Target, peptidylprolyl isomerase: MAKKVRASHILVNSEKEAKDILAKLNSGENFEELAKKYSTCPSGRKGGDLGWFGKGMMVKEFEDASFSAKDGDVTGPVKTQFGYHIIKITGNK

Starting antibody Fv, numbered sequentially along each chain: VH: QITLKESGPTLVKPTQTLTLTCTVSGFSLENIRLHWIRQPPGKALEWLGVINDDGDTTYNAAFMSRLTITKDNSKNQVVLTMNNMDPVDTATYYCARYNLFTEALDYWGQGTLVTVSS VL: DIQMTQSPSSLSASVGDRVTITCKASQDIDLDLAWYQQKPGKAPKLLIYDASTRYTGVPDRFSGSGYGTDFTFTISSLQPEDIATYFCQQHRGYPWTFGQGTKLEIK

Co-folded model of the target and the binder:
């Protein structure tokens, strides 16, 4: 069981926008560039990187999705009080 | 429910050491960055320092010679120690949680007023 | 250290007025700026982060804008419950620094 996860995310305001982002990712577009272009979160300016976090650092929905996924996975949309997240796991330890 | 609460003495004499405890609930300290900020009466907030999830600290240079921040994850407590208190250190002291999404301090304790006088 | 200079230091306005507060950073802080509201005797509350994004539950009348060194906070229609001191804060670099505050009163 991983104690910490590193993840990047793209935050958008609607499920439709999130599904459009997933379609672009599935077509081979770059996650970091999509985050810079579409994410409404401050981390978007950094390609969506949130760095390493453990349990209790993020809102529950985001945490659950991040710790349930495998390193390298892209998951979502995940709904939180902030909107809809597409999450890419970039590490676990 | 996420809460932070500062506790400790409300009156300290000049030259004494101040020790304040921030007790947290609703989240785990082992994975959280926690900041100490103070506010002298009627004045601006002053950032004192941070303790990271791994226990690393960064202090405001103006205070670093007399400031120590430590934590005990098992007790959900962060401790601020400030040596050689002076009347100008009279302030309300707050602990606050960093939020990675907002990059800001989203939860603050209620604060505790510490008066430094003879 | 990055200095945050806020103006005005105090402001008196009527209910329904548009209120504008400015904050200037001594060097480029990109969008790494937050605004807080502090009512008398209470801890600050986060209102705006990333210079312009409202925190959850914050009324639409509160807004922020700016980039780099010059930032603006606006209350579009002042309400009686908005009596407070407002602070900007940069998180571009340590030490984190706050503006001197703007005390807002209703006349």
């Amino acid at each position: 069981m991983a104690k910490k996860v590193r993840a990047s995310h793209i935050l958008v305001n609607s499920e439709k926008e999130a599904k459009d982002i997933l379609a672009k990712l599935n077509s081979g577009e770059n996650f970091e560039e999509l985050a810079k272009k579409y994410s409404t979160c401050p981390s978007g300016r950094k390609g969506g990187d949130l760095g390493w976090f453990g349990k209790g650092m993020m809102v529950k929905e985001f945490e659950d999705a991040s710790f349930s996924a495998k390193d390298g996975d892209v998951t979502g949309p995940v709904k939180t009080q902030f909107g809809y997240h597409i999450i890419k796991i970039t590490g676990n330890k | 429910q996420i809460t932070l609460k500062e506790s400790g003495p409300t009156l300290v004499k000049p030259t004494q050491t101040l020790t304040l405890t921030c007790t947290v609930s609703g989240f785990s300290l082992e994975n959280i960055r926690l900041h100490w900020i103070r506010q002298p009466p009627g004045k601006a907030l002053e950032w004192l320092g941070v303790i990271n999830d791994d226990g690393d600290t960064t202090y405001n240079a103006a205070f670093m010679s007399r400031l120590t921040i430590t934590k005990d994850n098992s007790k959900n407590q962060v401790v601020l120690t400030m040596n050689n208190m002076d009347p100008v250190d009279t302030a309300t002291y707050y602990c606050a949680r960093y939020n990675l999404f907002t990059e800001a301090l989203d939860y603050w304790g209620q604060g505790t007023l510490v008066t430094v006088s003879s | 250290d990055i200095q945050m200079t806020q103006s005005p230091s105090s402001l008196s306005a009527s209910v329904g007025d548009r209120v504008t507060i400015t904050c200037k950073a001594s060097q480029d802080i990109d969008l790494d700026l937050a605004w807080y509201q502090q009512k008398p005797g209470k801890a600050p509350k986060l209102l705006i982060y990333d210079a312009s994004t409202r925190y959850t539950g914050v009324p639409d009348r509160f807004s922020g804008s700016g980039y780099g060194t010059d930032f603006t906070f606006t209350i579009s229609s002042l309400q009686p419950e908005d009596i407070a001191t407002y602070f900007c804060q940069q998180h571009r670099g340590y030490p984190w620094t706050f503006g001197q505050g703007t005390k807002l009163e209703i006349k």

All structures and outcomes here are computed predictions, untested by experiment.

## Mutant 1

Q: How does heavy Phe101Gln + light Asp32Ser + light Thr56Tyr compare with the start?

A: It comes out behind in the prediction, so the start remains the working design. Heavy Phe101, in CDR-H3, fills a largely hydrophobic pocket of target His9, Leu50, Met58, Phe62, Phe82 and His85. Light Asp32 forms a salt bridge with target Arg45, and light Thr56 hydrogen-bonds to target Gln81. The mutant cannot be placed reliably. Losing the ring or the charge could be responsible.

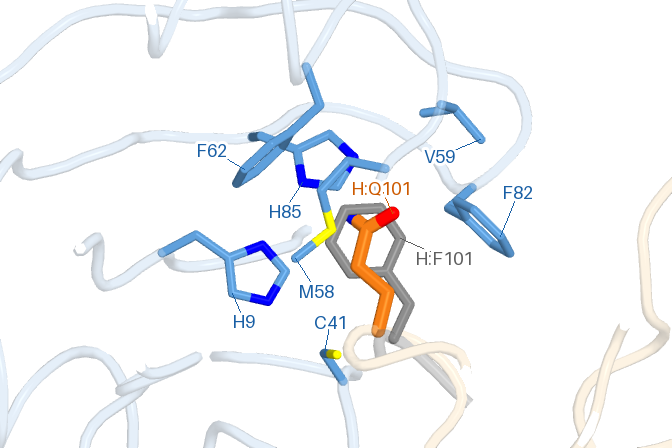
Heavy Phe101Gln is shown with the old side chain gray, the new one orange, and target residues including His9, Met58 and Phe62 blue. Dashes in these pictures mark polar contacts in a single prediction; some don't hold up in repeat predictions, and the text doesn't count them.

## Mutant 2

Q: What follows from heavy Ile32Gly + heavy Asp54Glu + light Thr53Ile?

A: A predicted gain makes this the working design. In CDR-H1, heavy Gly32 only grazes target Met57, where isoleucine rested, and heavy Asn31 also loses its packing there. Neither acid at heavy 54 holds a steady contact, while light Ile53 newly brushes target Thr40. These contacts do not explain the gain.

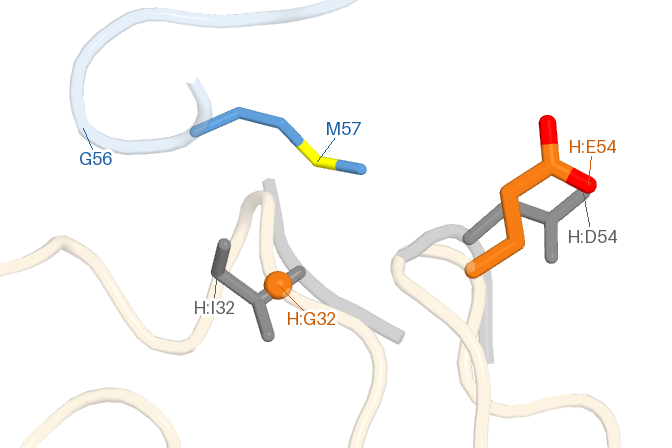
Heavy Ile32Gly + heavy Asp54Glu appear with target Gly56 and Met57.

## Mutant 3

Q: How does heavy Leu100Tyr + light Leu31Asp + light Ile53Phe fare?

A: It scores far below the working design and is dropped. Heavy Leu100 lies against target Leu50, Met57 and Met58, light Leu31 against target Arg45, and light Ile53 near target Thr40. No dependable arrangement emerges for the mutant. Tyrosine may be too bulky for that hydrophobic patch, but its effect is not isolated.

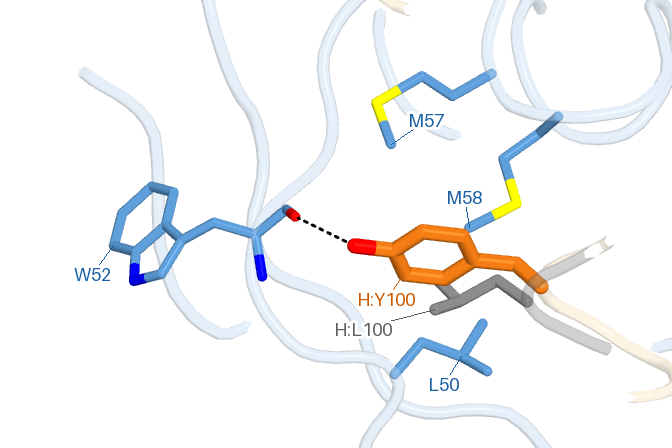
Heavy Leu100Tyr is drawn beside target Leu50, Trp52, Met57 and Met58.

## Mutant 4

Q: What about heavy Asn31Trp + heavy Thr102Met + light Thr56Ser?

A: The calculation strongly disfavors it, and the working design stays. Heavy Asn31 rests on target Gly54 and hydrogen-bonds to the backbone of target Lys55. Heavy Thr102 meets target Phe82, and light Thr56 bonds to the backbone of target Gln81. The new contacts are uncertain, though tryptophan plausibly fits poorly so close to the target backbone.

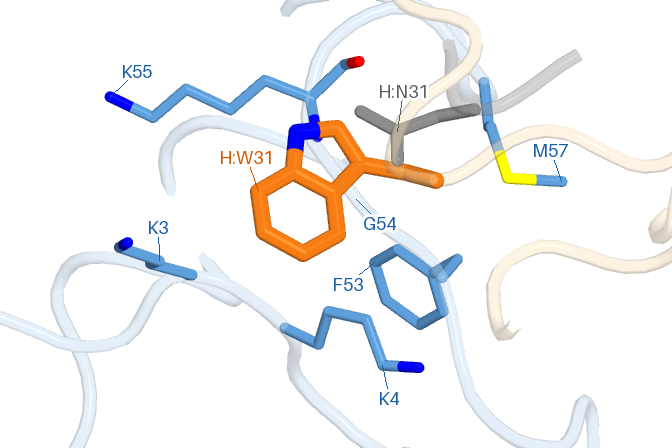
Heavy Asn31Trp appears with target Phe53, Gly54, Lys55 and their neighbors.

## Mutant 5

Q: Where does heavy Phe101Trp + light Asp30Met + light Asp50Phe land?

A: Far behind in the prediction, so nothing is kept. Heavy Phe101 occupies the pocket, light Asp30 skims target Arg45, and light Asp50 pairs with that arginine while touching target Pro42. The mutant has no trustworthy placement. An oversized ring and the removal of negative charge near target Arg45 are both possible causes.

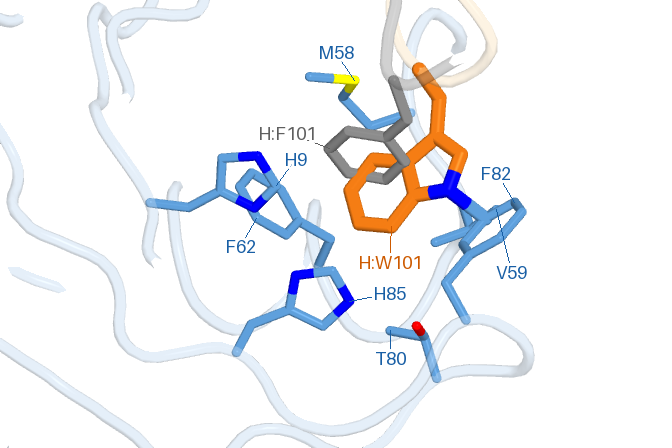
Heavy Phe101Trp is shown among target His9, Met58, Phe62, Phe82 and His85.

## Mutant 6

Q: What is the outcome of heavy Arg97Ser + heavy Glu103Asp + light Leu31Ile?

A: The predicted loss is large, and the edits are discarded. Beforehand, heavy Arg97 just reaches target Met57, heavy Glu103 lies on target Pro42, and light Leu31 leans on target Arg45. The new complex is too uncertain to interpret. Arginine at the base of CDR-H3 often supports that loop, so its removal may act indirectly.

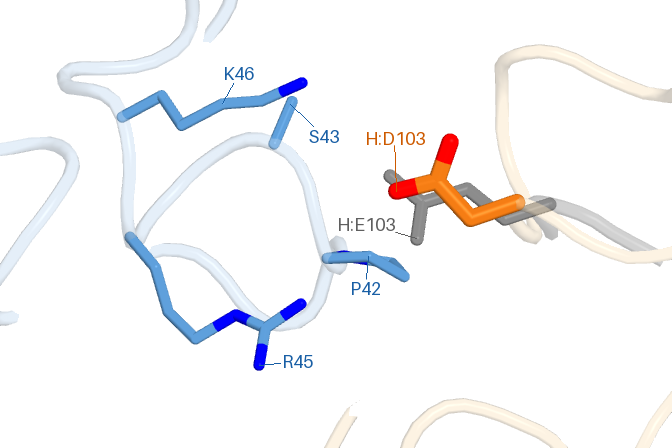
Heavy Glu103Asp is drawn with target Pro42, Ser43, Arg45 and Lys46.

## Mutant 7

Q: What does heavy Leu29Ala do alone?

A: It is strongly favored by the calculation and joins the working design. Neither leucine nor alanine at this CDR-H1 position steadily touches the target. In nearby CDR-H2, however, heavy Asp53 gains a backbone hydrogen bond to target Lys4, and heavy Glu54 gains salt bridges to target Lys4 and Lys93. The smaller side chain probably lets the loops settle differently, bringing the acids toward these strand lysines.

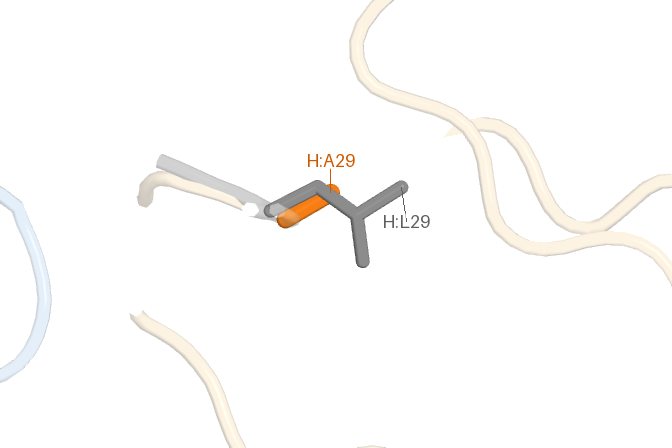
Heavy Leu29Ala is shown with no target residue close enough to draw.

## Mutant 8

Q: Does the reversion light Ile53Thr matter?

A: The prediction is about level, and the working design keeps isoleucine. Threonine gives up the faint contact with target Thr40, which evidently counts for little. This hints that the gain in mutant 2 comes from its heavy edits, although the background has since changed.

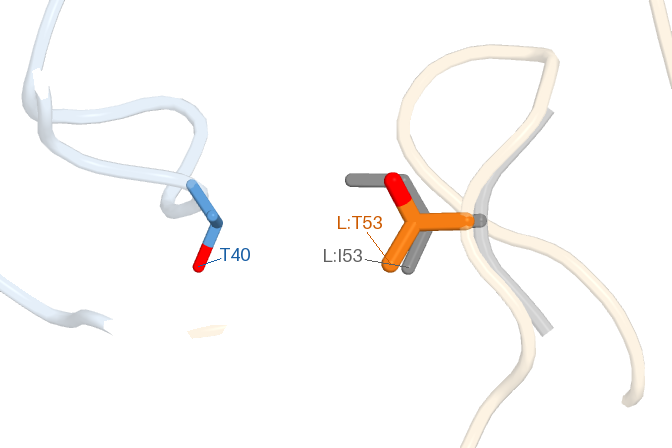
Light Ile53Thr appears beside target Thr40.

## Mutant 9

Q: How does heavy Phe27Asn + heavy Asn99Ile + light Thr56Phe compare?

A: It scores far below the working design, which stands. Heavy Ile99 sits more firmly on target Phe82 than asparagine does, but heavy 27 loses its slight touch on target Gly56, and light Phe56 brushes only target Gln81. Backbone hydrogen bonds vanish between heavy Ser28 and target Gly56 and between heavy Asp53 and target Lys4, while heavy Asn31 shifts from target Gly54 to Gly56. Heavy Phe27 may be holding CDR-H1 in shape.

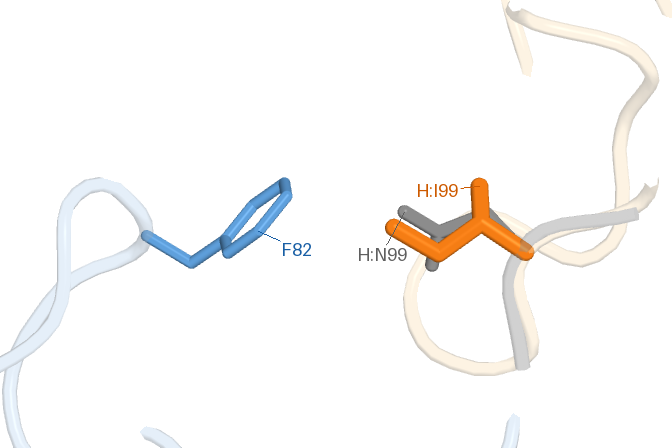
Heavy Asn99Ile is drawn next to target Phe82.

## Mutant 10

Q: What happens with heavy Glu54Gln + light Asp50Tyr + light Tyr55Leu?

A: The result is a predicted loss, and none is retained. Neutral heavy Gln54 forfeits the salt bridges to target Lys4 and Lys93. Light Tyr50 still meets target Pro42 but cannot form a salt bridge with target Arg45, and light Leu55 has less contact with target Phe82. Heavy Asp53 also loses its backbone bond. Around target Arg45, heavy Glu103 gains a salt bridge, but light Leu31 slips away and positive light Arg92 comes close. Poorer charge matching is a likely contributor.

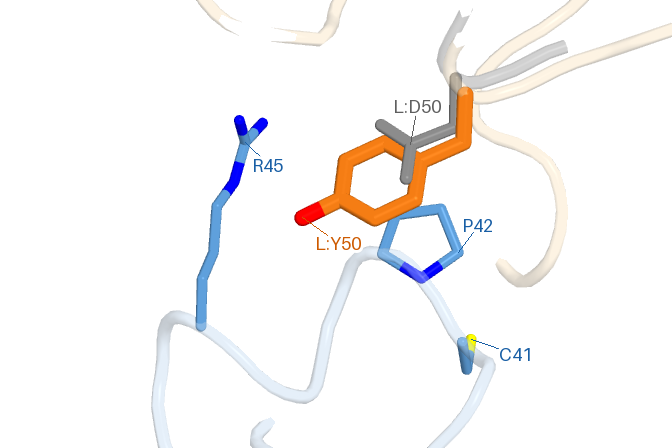
Light Asp50Tyr appears with target Cys41, Pro42 and Arg45.

## Mutant 11

Q: How does heavy Asn31Gln + heavy Asp53Leu + heavy Glu54Asp fare?

A: It comes out far behind in the prediction and is set aside. Heavy Gln31 touches target Gly54 and Lys55 without asparagine's hydrogen bond. Heavy Leu53 trades the salt bridge and backbone bond with target Lys4 for packing against target Lys4 and Phe53. The shorter heavy Asp54 reaches target Lys4 but not Lys93, and heavy Ser28 leaves target Gly56. Added packing seems a poor substitute for these polar links.

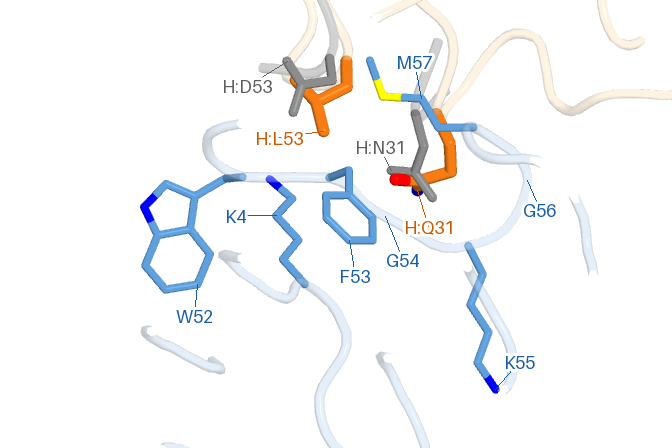
Heavy Asn31Gln + heavy Asp53Leu are shown with target Lys4 and the stretch from Trp52 to Met57.

## Mutant 12

Q: What comes of heavy Gly32Val + heavy Asn99Phe + heavy Leu100Pro?

A: The calculation gives roughly a tie, leaving the working design unchanged. Heavy Phe99 presses against target Met58 and Phe82, where asparagine only skims the latter. Heavy Pro100 keeps target Met57 and Met58 but loses target Phe53. Heavy Val32 has no steady contact, and heavy Ser28 parts from target Gly56. The new aromatic packing may offset these losses.

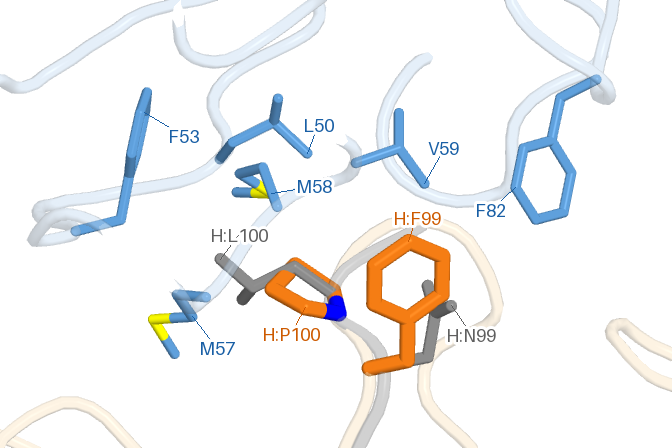
Heavy Leu100Pro + heavy Asn99Phe appear among target Phe53, Met57, Met58 and Phe82.

## Mutant 13

Q: Where does heavy Ser28Tyr + light Tyr49Thr + light Thr56Leu land?

A: It is heavily disfavored by the calculation and is not adopted. Heavy Tyr28 loses serine's packing and backbone bond with target Gly56, merely grazing target Lys55. In the framework, light Thr49 scarcely reaches target Pro42, which tyrosine covers. Light Leu56 adds packing against target Gln81 and Phe82, as do heavy Asn31 against target Lys55 and light Ile53 against target Pro42. Since mutant 12 loses the same backbone bond at no net cost, light Tyr49 may matter here, though no edit is isolated.

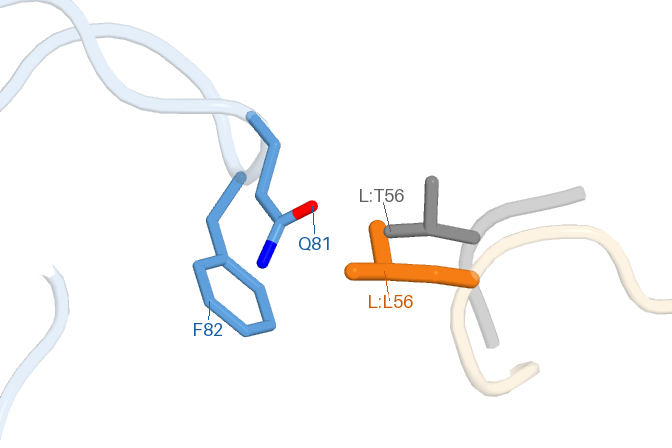
Light Thr56Leu is drawn with target Gln81 and Phe82.

## Mutant 14

Q: What does heavy Asp53Tyr do alone?

A: It brings a large predicted loss, so aspartate stays. Tyrosine lies against target Lys4 but makes neither the salt bridge nor the backbone bond. Heavy Glu54 also loses target Lys93, and heavy Ser28 loses target Gly56. Together with mutant 11, this suggests that a small acid here both matches the lysine and helps seat the neighboring loops.

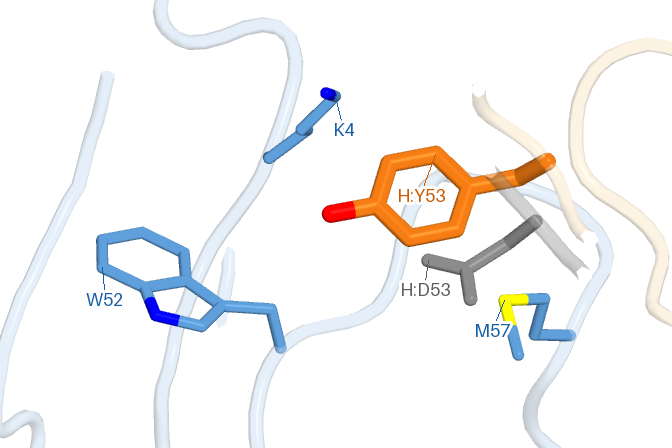
Heavy Asp53Tyr appears beside target Lys4, Trp52 and Met57.

## Mutant 15

Q: What about heavy Asn99Leu + heavy Phe101Tyr + light Leu31Arg?

A: This mutant scores far below the working design and is dropped. Before the edits, heavy Asn99 brushes target Phe82, heavy Phe101 fills the pocket, and light Leu31 rests on target Arg45. Afterward, the antibody's position is unresolved. Burying a hydroxyl could be costly, as could placing one arginine beside another.

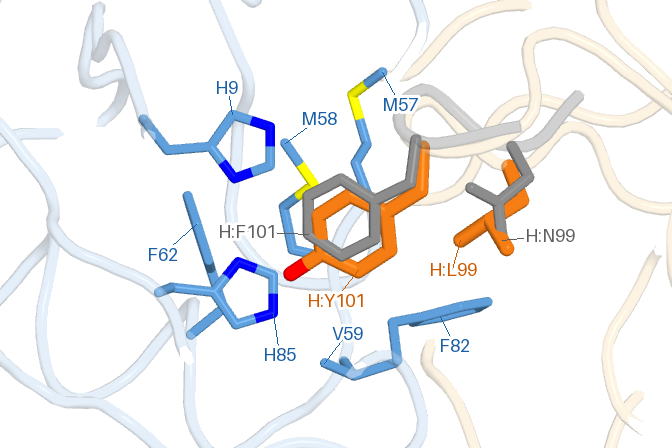
Heavy Phe101Tyr + heavy Asn99Leu are shown with target His9, Met58, Phe62, Phe82 and His85.

## Mutant 16

Q: How does heavy Phe101Leu compare on its own?

A: It comes out behind in the prediction, and phenylalanine is kept. Leucine still enters the pocket, touching target Cys41, Leu50, Met58 and Phe82, but misses target His9, Phe62 and His85. Heavy Ser28 also loses target Gly56. Hydrophobicity alone appears insufficient, with the flat ring better able to reach the pocket's aromatic lining.

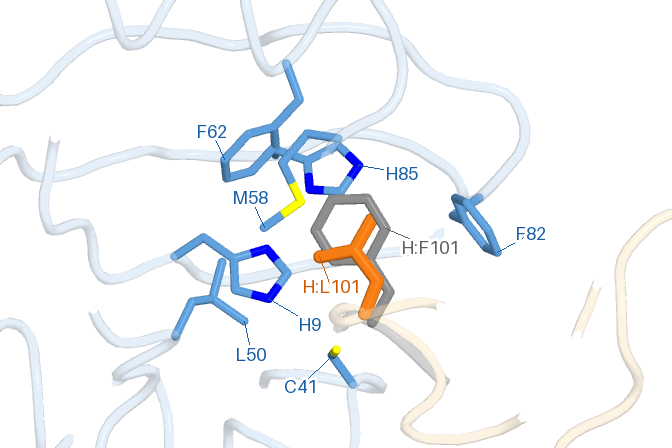
Heavy Phe101Leu is drawn among target His9, Cys41, Leu50, Met58, Phe62, Phe82 and His85.

## What the predictions favor

The best design carries heavy Leu29Ala + heavy Ile32Gly + heavy Asp54Glu + light Thr53Ile. It scores far above the start, and its interface is predicted with confidence.

Final sequence: VH: QITLKESGPTLVKPTQTLTLTCTVSGFSAENGRLHWIRQPPGKALEWLGVINDEGDTTYNAAFMSRLTITKDNSKNQVVLTMNNMDPVDTATYYCARYNLFTEALDYWGQGTLVTVSS VL: DIQMTQSPSSLSASVGDRVTITCKASQDIDLDLAWYQQKPGKAPKLLIYDASIRYTGVPDRFSGSGYGTDFTFTISSLQPEDIATYFCQQHRGYPWTFGQGTKLEIK

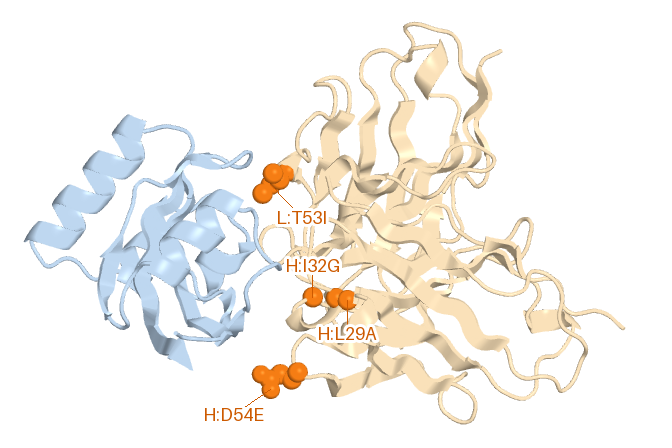
The final complex shows the target in pale blue and the binder in pale orange, with side chains that differ from the start as orange spheres.

The predictions favor a hydrophobic center flanked by acids. Phenylalanine at heavy 101 fills the pocket, with nonpolar heavy Leu100 against target Phe53, Met57 and Met58. On one flank, heavy Asp53 and Glu54 meet target Lys4, and the glutamate also reaches target Lys93, apparently helped by a small residue at heavy 29. On the other, light Asp32 and Asp50 pair with target Arg45, and heavy Glu103 with target Lys46.

Small polar heavy Ser28 and Asn31 hydrogen-bond to the target backbone, while light Leu31, Tyr49 and Tyr55 cover target Arg45, Pro42 and Phe82, respectively. Support for these positions is less direct, because only heavy 29, 53 and 101 show an effect in single edits.

The calculations argue against replacing the pocket phenylalanine, putting a bulky neutral residue at heavy 53, or restoring leucine at heavy 29. More tentatively, they disfavor removing the other acids or enlarging the residues that bond to the target backbone.